Scientist: The target is a ferredoxin from a Planctomycetota bacterium: MNAHAGADAVAGWRVIASLAENPPMTISTAWIDEGCIGCGACATVCPQVFVLPMSDAEIAGSARADGLTGTNREQRSALHAHIVAECGDEIEEAAAGCPVDVIRLVA

The starting nanobody, numbered sequentially along its chain, is: QVQLVESGGGLVRTGGSLRLSCAASGSIYSIAITKWYRQAPGLQREWIATIVGDELVGYASSVEGRFTGSRENEETVYLYLNNLEPEDTAVYYCEVVFRGRGRRYWGQGTQVTVSS

Structure prediction before any mutation:
């Protein structure tokens, strides 16, 4: 059992490793489900999009087409195109880094 | 290919300290986020700490005040475990997200055993 395919010792599958494992996502919107623990990692990674105005993470109104700050869970407002263009990698990093996996992204 | 290697686990007495490390090899990207988890036998995996860059940004209440973290360099992150109790006995795992990629990478884990 090779948990990480350590040396990628499996012949033939090295051809597959030349492909992007996580293809780029063009994000259209983001929201935050229930369960945020207030760790602040997302806002540290991407302060243009994520803020903690009280104790839990929210999507900054300045990043959203509707201009509202909040979880965006109900509104599902789109992120501004320039935010996605400038910060898309950081948004994905923030979602991947969430310890409770409550940050949702849709292409 | 990227490999994560946790180390620094071992046997320590109650009240003792350990330094765990999470080191990435084979990556051309720097570590953006490190999450630490632990799993004791028969229990669910528990998130314990998150480090963004070289800064601890969050930790579980169960380890508050006892665990700290830092980034040594672009490829290595430490977790300092202080004032260990037998209940801290578990396999400790790091999970890493690299700059510019949204994919998670996990290490194999390092065993921490705290004796009374």
């Amino acid at each position: 059992m090779n948990a990480h395919a350590g040396a990628d010792a499996v012949a033939g599958w090295r051809v597959i490793a030349s492909l992007a494992e996580n293809p780029p996502m063009t994000i259209s919107t983001a929201w935050i489900d229930e369960g945020c623990i207030g760790c602040g990692a997302c806002a540290t990674v991407c302060p243009q999009v994520f803020v903690l105005p009280m104790s839990d993470a929210e999507i900054a109104g300045s990043a959203r087409a509707d201009g509202l700050t909040g979880t965006n869970r109900e509104q599902r407002s789109a992120l501004h195109a320039h935010i996605v263009a400038e910060c898309g990698d950081e948004i994905e990093e923030a979602a991947a880094g969430c310890p409770v996996d409550v940050i949702r992204l849709v292409a | 290919q990227v490999q994560l290697v946790e180390s620094g686990g071992g046997l320590v007495r109650t009240g003792g300290s350990l330094r765990l490390s999470c080191a990435a090899s084979g990556s051309i990207y720097s570590i953006a986020i490190t999450k630490w988890y632990r799993q004791a036998p028969g229990l669910q995996r528990e998130w314990i700490a998150t480090i963004v860059g070289d800064e601890l940004v969050g930790y579980a209440s169960s380890v508050e005040g006892r665990f700290t973290g830092s980034r040594e360099n672009e490829e290595t992150v430490y977790l300092y475990l202080n004032n260990l109790e037998p209940e801290d006995t578990a396999v400790y795992y790091c999970e890493v997200v690299f700059r510019g990629r949204g994919r998670r990478y996990w290490g194999q884990g390092t065993q921490v055993t705290v004796s009374s």

Colleague: Every structure and binding outcome here comes from a model rather than a measurement.

Scientist: Does the Val57Ile/Arg99Tyr/Arg103Asn/Arg104Tyr variant enhance binding?

Colleague: No, predicted binding drops sharply, so the starting design remains our template. There, CDR2's Val57 rests on the target's Ala41 and Thr44. In CDR3, Arg99 grazes the target's Glu93, Arg103 meets its Glu21, and Arg104 hydrogen-bonds to its Ala96 backbone and pairs with its Asp101. The variant has no reliable pose, perhaps because it sheds three positive charges beside acidic residues.

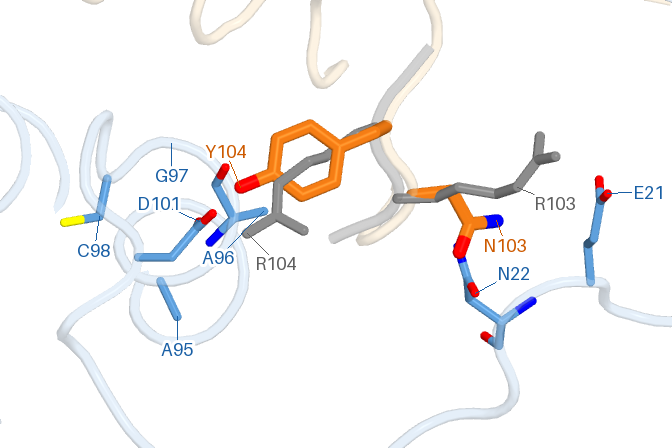
Arg104Tyr and Arg103Asn on the earlier pose near the target's Glu21, Ala96 and Asp101, with old side chains gray, new ones orange and target residues blue. Throughout, dashed lines are the polar contacts of just the one model drawn; only those that persist from model to model count as bonds in the text.

Scientist: Does Gly58Val/Gly102Ser render the binder less effective?

Colleague: No, it is predicted to be about equally effective, and the template stays. Both glycines only skim the target, whereas Val58 in CDR2 packs against its Cys39 and Ser102 in CDR3 against its Glu92. As the pose shifts, the binder's Glu55 and Leu56 gain contacts while Trp47, Val52 and Val57 lose some, which may even things out.

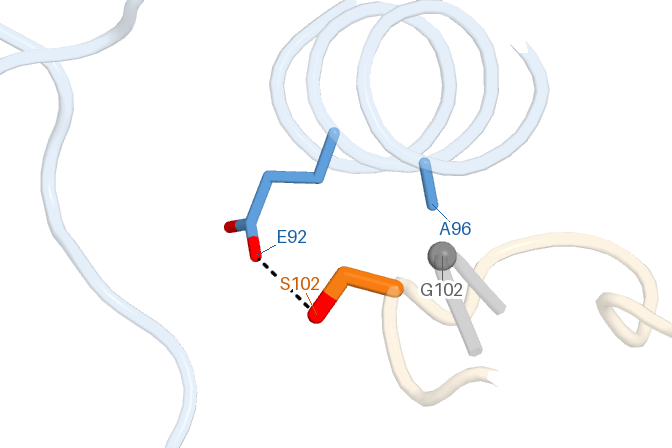
Gly102Ser beside the target's Glu92 and Ala96.

Scientist: Suppose I introduce Gly58Asn/Gly100Asp. What happens to binding?

Colleague: Predicted binding decreases, with no dependable pose. The backbone of CDR3's Gly100 hydrogen-bonds to the target's Glu93, so aspartate could bring like charges together. Asn58 also puts a polar group beside the target's Cys39, where greasy valine can pack.

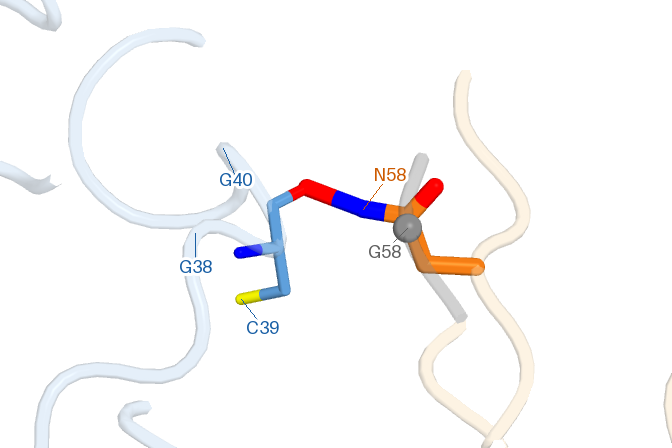
Gly58Asn beside the target's Gly38, Cys39 and Gly40.

Scientist: Does binding survive Ala32Leu/Gly58Val intact?

Colleague: Yes, and the predicted improvement is large, making this the template. CDR1's Ala32 hardly reaches the target's Glu93, but the longer leucine lies against both that residue and Val45, each on a helix. Val58 again meets the target's Cys39. The binder shifts, bringing Glu55 onto the target's Thr44 and Leu56 onto its Gly40 and Ala41, while Ile33, Trp47 and Val52 give up some packing. Since Val58 brings no gain alongside Ser102, I suspect Leu32 matters, though it is never tested alone.

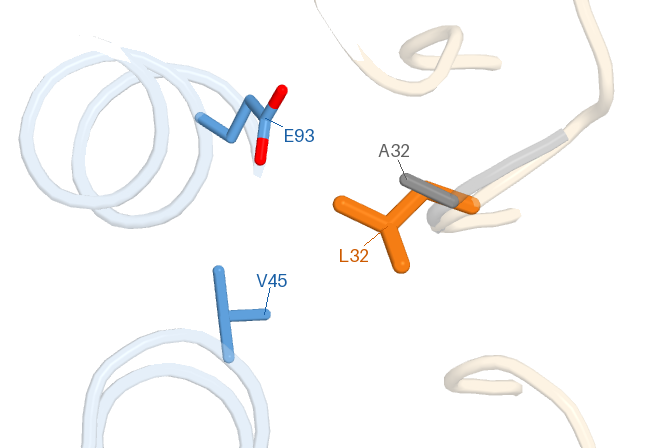
Ala32Leu with the target's Val45 and Glu93.

Scientist: Is Lys35Ser/Phe98Lys deleterious to binding?

Colleague: No, it is predicted to be advantageous, and it becomes the template. Lys35, in CDR1, hydrogen-bonds to the target's backbone at Ala96 and Cys98 and packs against Gly97 and Pro99; serine only brushes the last two. CDR3's position 98 grazes the target's Glu93 either way. The framework's Tyr37 gains the target's Pro99, while Leu56 leaves its Ala41. These contacts don't readily explain the gain, though burying lysine's charge may be costly.

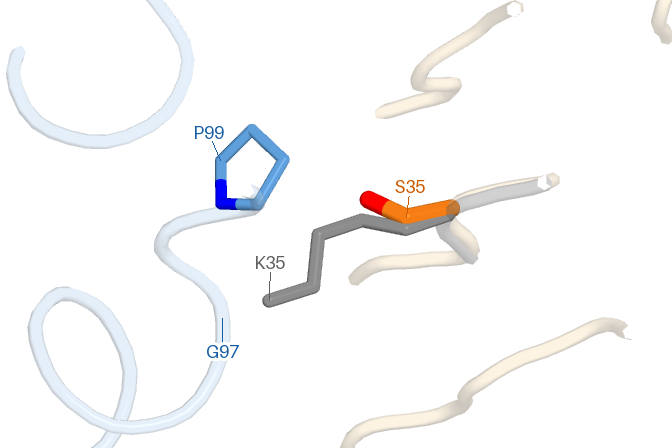
Lys35Ser near the target's Gly97 and Pro99, with the old binder laid onto the new pose.

Scientist: Does Thr50Gly/Arg104Lys enhance binding?

Colleague: No, it greatly reduces predicted binding. Glycine removes the light contact that CDR2's Thr50 makes with the target's Ala41 and Pro99. Lys104 keeps the hydrogen bond to the target's Ala96 but loses the salt bridge to its Asp101, so serving both may take arginine's longer, forked side chain. The binder's Tyr37, Glu55 and Leu56 lose contacts too.

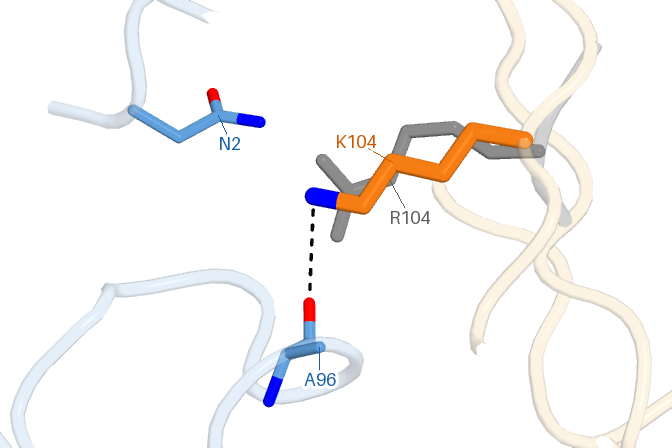
Arg104Lys near the target's Asn2 and Ala96, with the old binder laid onto the new pose.

Scientist: Does Ile33Arg/Ser35Asn make the binder less effective?

Colleague: Yes, far less effective in the predictions, with no trustworthy pose. CDR1's Ile33 sits on the target's Val45 and Gly97, a nonpolar patch that probably suits a long, charged arginine poorly. Asn35 adds polar bulk where serine skims the target's Gly97 and Pro99.

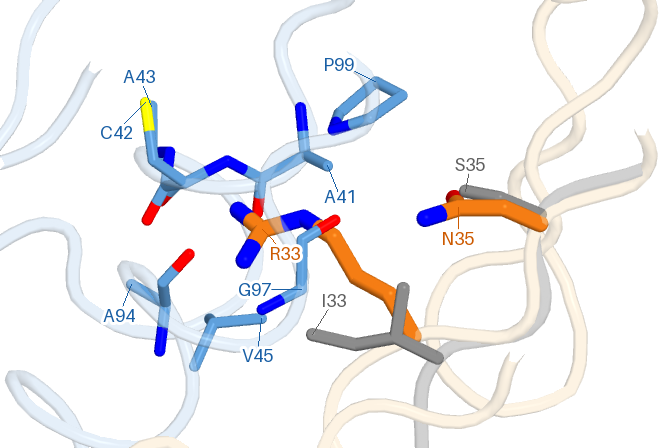
Ile33Arg and Ser35Asn on the earlier pose, near the target's Val45, Gly97 and Pro99.

Scientist: What happens if I introduce Val97Glu/Arg103Val?

Colleague: Predicted binding decreases steeply, and the model finds no convincing pose. In this template, Arg103 lies near the target's Arg14, so valine should remove a repulsion. But CDR3's Val97 packs against the target's Glu93 and Ala96, and placing an acid against that glutamate is the likelier problem.

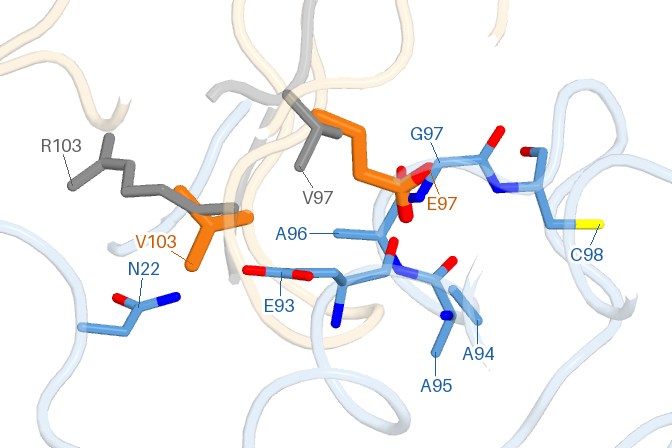
Arg103Val and Val97Glu on the earlier pose, near the target's Asn22, Glu93 and Ala96.

Scientist: Does binding come through Gly100Ala/Arg104Tyr intact?

Colleague: No, it is predicted to weaken greatly. Ala100 preserves the backbone hydrogen bond to the target's Glu93. Tyr104 lies against the target's Arg14 and Ala96, but loses both the hydrogen bond to Ala96 and the salt bridge to Asp101. The binder's Glu55 also lets go, and new contacts from its Arg101 and Trp106 evidently don't compensate.

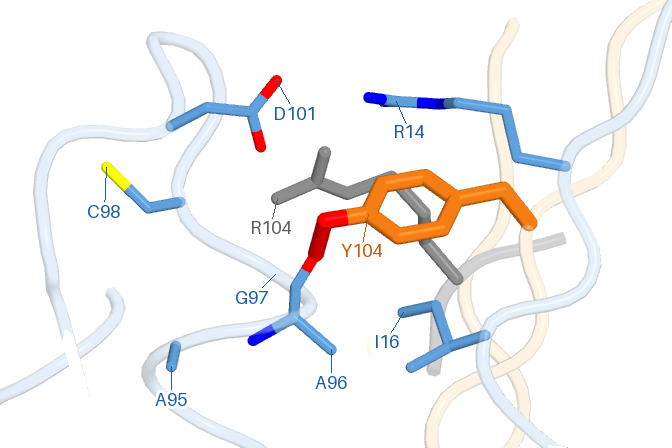
Arg104Tyr among the target's Arg14, Ala96 and Asp101.

Scientist: Is Thr50Val/Leu56Phe/Arg103Val/Arg104Ile deleterious?

Colleague: Yes, the model rates it as deleterious, despite added packing. Val50 settles onto the target's Cys39, Ala41 and Pro99, Phe56 extends leucine's footprint to Cys39 and Ala41, and Val103 finds the target's Leu19. However, Ile104 merely rests on the target's Ala96, and the binder's Tyr37 and Glu55 lose contacts. I infer that the extra hydrophobic surface doesn't replace Arg104's polar bonds.

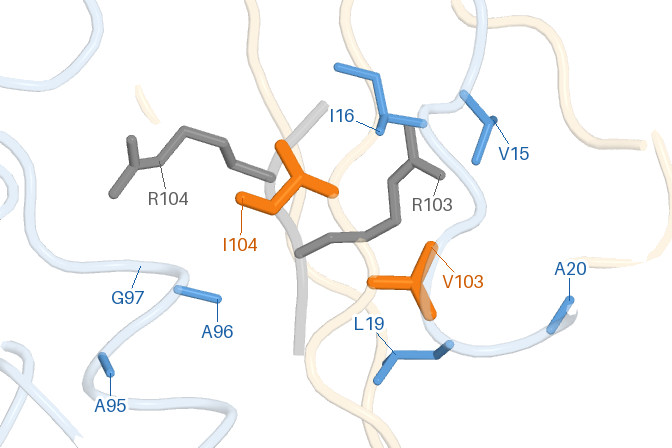
Arg104Ile and Arg103Val near the target's Leu19 and Ala96.

Scientist: Does Ile33Tyr/Arg101Asn enhance binding?

Colleague: No, computed binding is much reduced, and the pose is uncertain. Tyrosine may be too bulky for isoleucine's place against the target's Val45 and Gly97. CDR3's Arg101 only grazes the target's Glu93, but asparagine forfeits any charge attraction there.

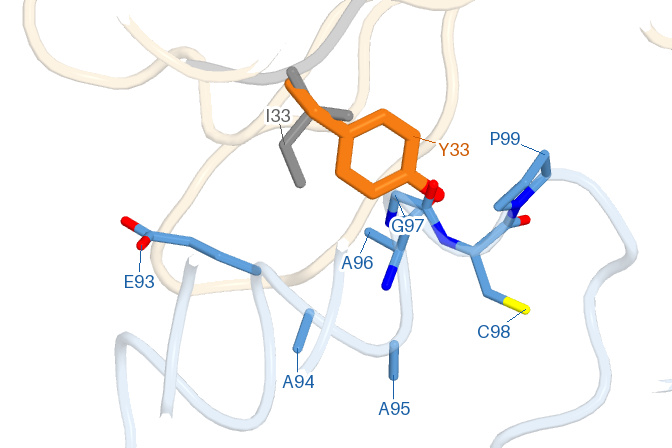
Ile33Tyr on the earlier pose, beside the target's stretch from Glu93 to Pro99.

Scientist: Does Ser35Lys/Glu55Arg/Val58Gly/Arg103Glu render the binder less effective?

Colleague: Yes, it is expected to be much less effective. Lys35 recovers a hydrogen bond to the target's Ala96, but Arg55 has no lasting contact in place of glutamate's with Thr44, and Gly58 nearly loses the target's Cys39. Glu103 exchanges repulsion from the target's Arg14 for repulsion from its Glu21, so either charge may be awkward there. The binder's Tyr37 and Leu56 lose packing, while Val52 and Val57 regain some.

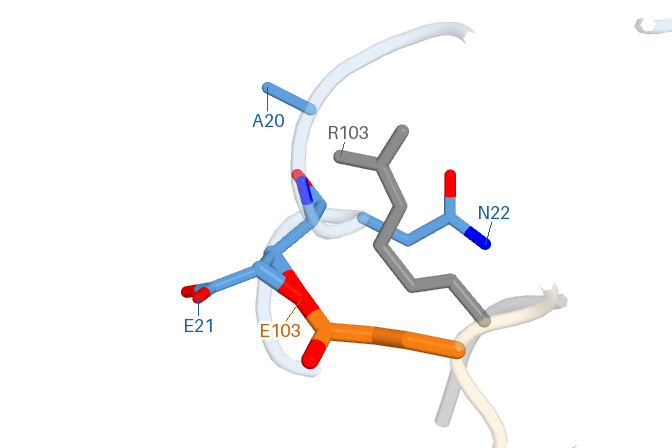
Arg103Glu near the target's Glu21 and Asn22, with the old binder laid onto the new pose.

Scientist: Say I introduce Gly102Phe/Tyr105His. What happens to binding?

Colleague: It falls a long way in the predictions. Gly102 skims the target's Glu92, Glu93 and Ala96, whereas phenylalanine makes no consistent contact, and neither does either residue at the binder's position 105. The pose shifts, but the contacts don't explain so large a loss. CDR3 may need a small residue at 102 to hold its shape.

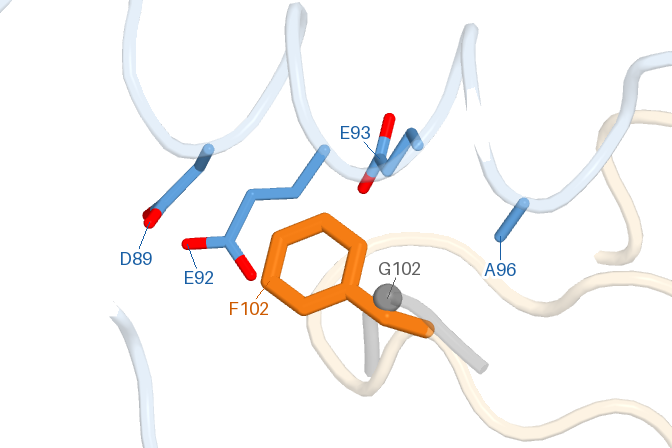
Gly102Phe near the target's Glu92, Glu93 and Ala96.

Scientist: Does binding survive Leu32Tyr/Val52His/Glu95Tyr/Val97His?

Colleague: No, modelled binding weakens severely, leaving no reliable pose. The binder's Glu95 has no regular target contact, but the other three are packing residues: Leu32 on the target's Val45 and Glu93, CDR2's Val52 on Ala41 and Thr44, and Val97 on Glu93 and Ala96. Larger, more polar rings plausibly spoil that fit against the helices.

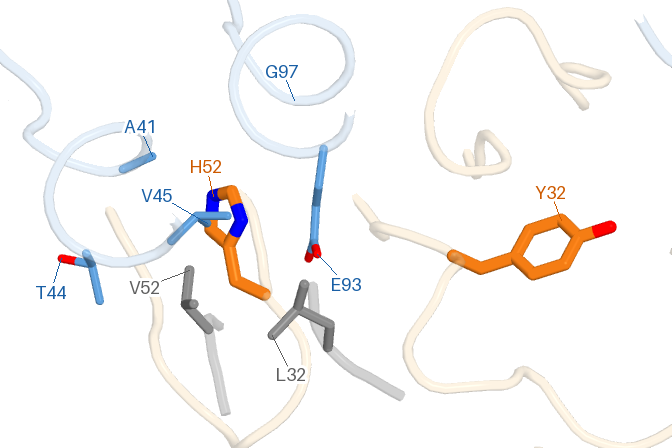
Val52His and Leu32Tyr near the target's Ala41, Thr44, Val45 and Glu93.

Scientist: Is Tyr29Ser/Leu32Ser/Val58Gly/Arg103Leu harmful to binding?

Colleague: Yes, it is predicted to be harmful. CDR1's position 29 has no stable contact either way. Ser32 hydrogen-bonds to the target's Glu93 but gives up leucine's packing, and Gly58 withdraws from the target's Cys39. The binder's Glu55 and Leu56 lose their hold as well. Leu103 trades repulsion for contact with the target's Glu21, and Val52 and Val57 regain packing, but apparently that isn't enough.

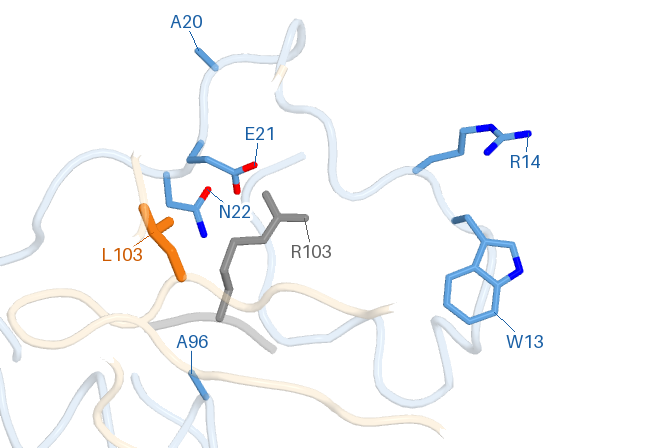
Arg103Leu among the target's Arg14, Glu21 and Asn22.

Scientist: Does Leu32Ile/Arg99Tyr enhance binding?

Colleague: No, predicted binding is far weaker, with no settled pose. Isoleucine branches closer to the backbone and may not fit the target's Val45 and Glu93 as leucine does. Tyr99 also removes a positive charge near that glutamate, and it appears in the first variant too, so either swap could be responsible.

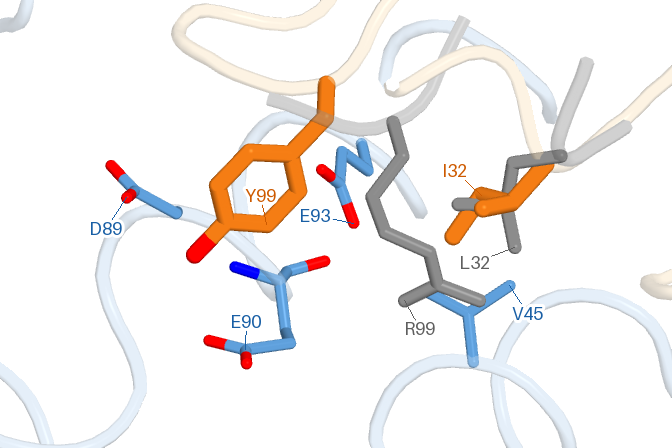
Arg99Tyr and Leu32Ile on the earlier pose, near the target's Val45, Glu90 and Glu93.

Scientist: Does Ile33Val/Val97Ile leave the binder less effective?

Colleague: Yes, far less so by prediction, although each swap changes just one carbon. Val33 scarcely reaches the target's Val45 and Gly97, while Ile97 moves from the target's Glu93 and Ala96 to Ala96 and Gly97. The binder's Glu55 also comes off the target's Thr44. This patch seems sensitive to exact size.

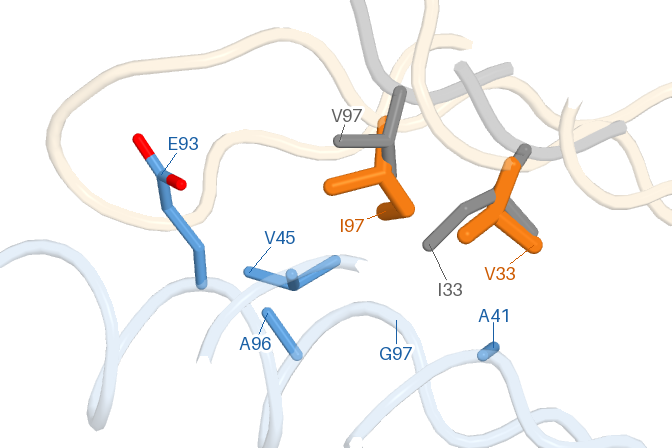
Val97Ile and Ile33Val near the target's Val45, Ala96 and Gly97, with the old binder laid onto the new pose.

Scientist: And if I introduce Ser35Leu/Glu55Arg/Lys98Phe/Arg103Val?

Colleague: Predicted binding increases, and this becomes the template. Leu35 packs against the target's Gly97 and Pro99, which serine only brushes, without bringing in a charge. Arg55 keeps the contact with the target's Thr44 and adds a hydrogen bond to its backbone. Val103 meets the target's Asn22, free of the repulsion from Arg14, while Phe98 grazes its Glu93 just as lysine does. Leu56 regains the target's Ala41, and Arg104 adds a hydrogen bond to its Cys98 backbone. No single swap can take the credit, and Arg55 and Val103 also occur in losing variants.

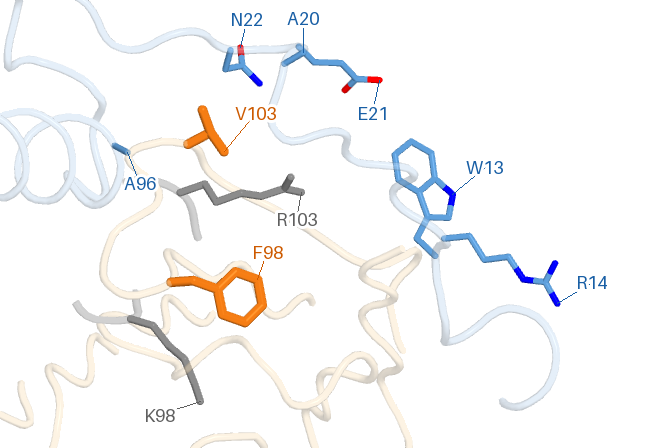
Arg103Val and Lys98Phe, with the target's Arg14, Glu21, Asn22 and Ala96.

Scientist: Which design is best overall?

Colleague: That last one, with a confidently modelled interface and far better predicted binding than the start. It carries Ala32Leu/Lys35Leu/Glu55Arg/Gly58Val/Arg103Val, and its sequence is: QVQLVESGGGLVRTGGSLRLSCAASGSIYSILITLWYRQAPGLQREWIATIVGDRLVVYASSVEGRFTGSRENEETVYLYLNNLEPEDTAVYYCEVVFRGRGVRYWGQGTQVTVSS

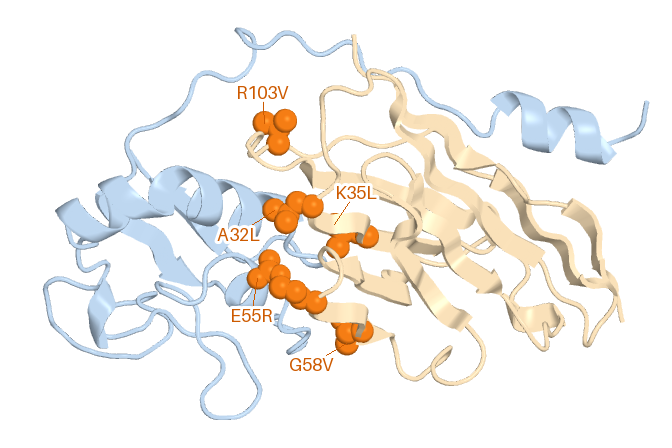
The final complex, with the target pale blue, the binder pale orange and side chains that differ from the start as orange spheres.

Scientist: So what does this target want from a binder?

Colleague: The predictions favor closely fitted aliphatic side chains. Leu32, Ile33, Leu35 and Val97 cover the target's Val45, Glu93, Ala96, Gly97 and Pro99, while Val52, Leu56 and Val58 cover its Cys39, Gly40, Ala41 and Thr44. The framework's Tyr37 and Trp47 add aromatic packing around the target's Pro99.

They also favor a few polar anchors, above all Arg104, which bonds to the target's backbone and Asp101; every variant replacing it fares worse. Gly100's backbone holds the target's Glu93, and Arg55 can reach its Thr44 backbone. Position 103, near both the target's Arg14 and Glu21, seems best left uncharged.

Although these lessons come from combined swaps, the predictions argue against acids facing the target's Glu93, rings at binder positions 32, 33, 52, 97 or 102, and even small size changes at 33 and 97.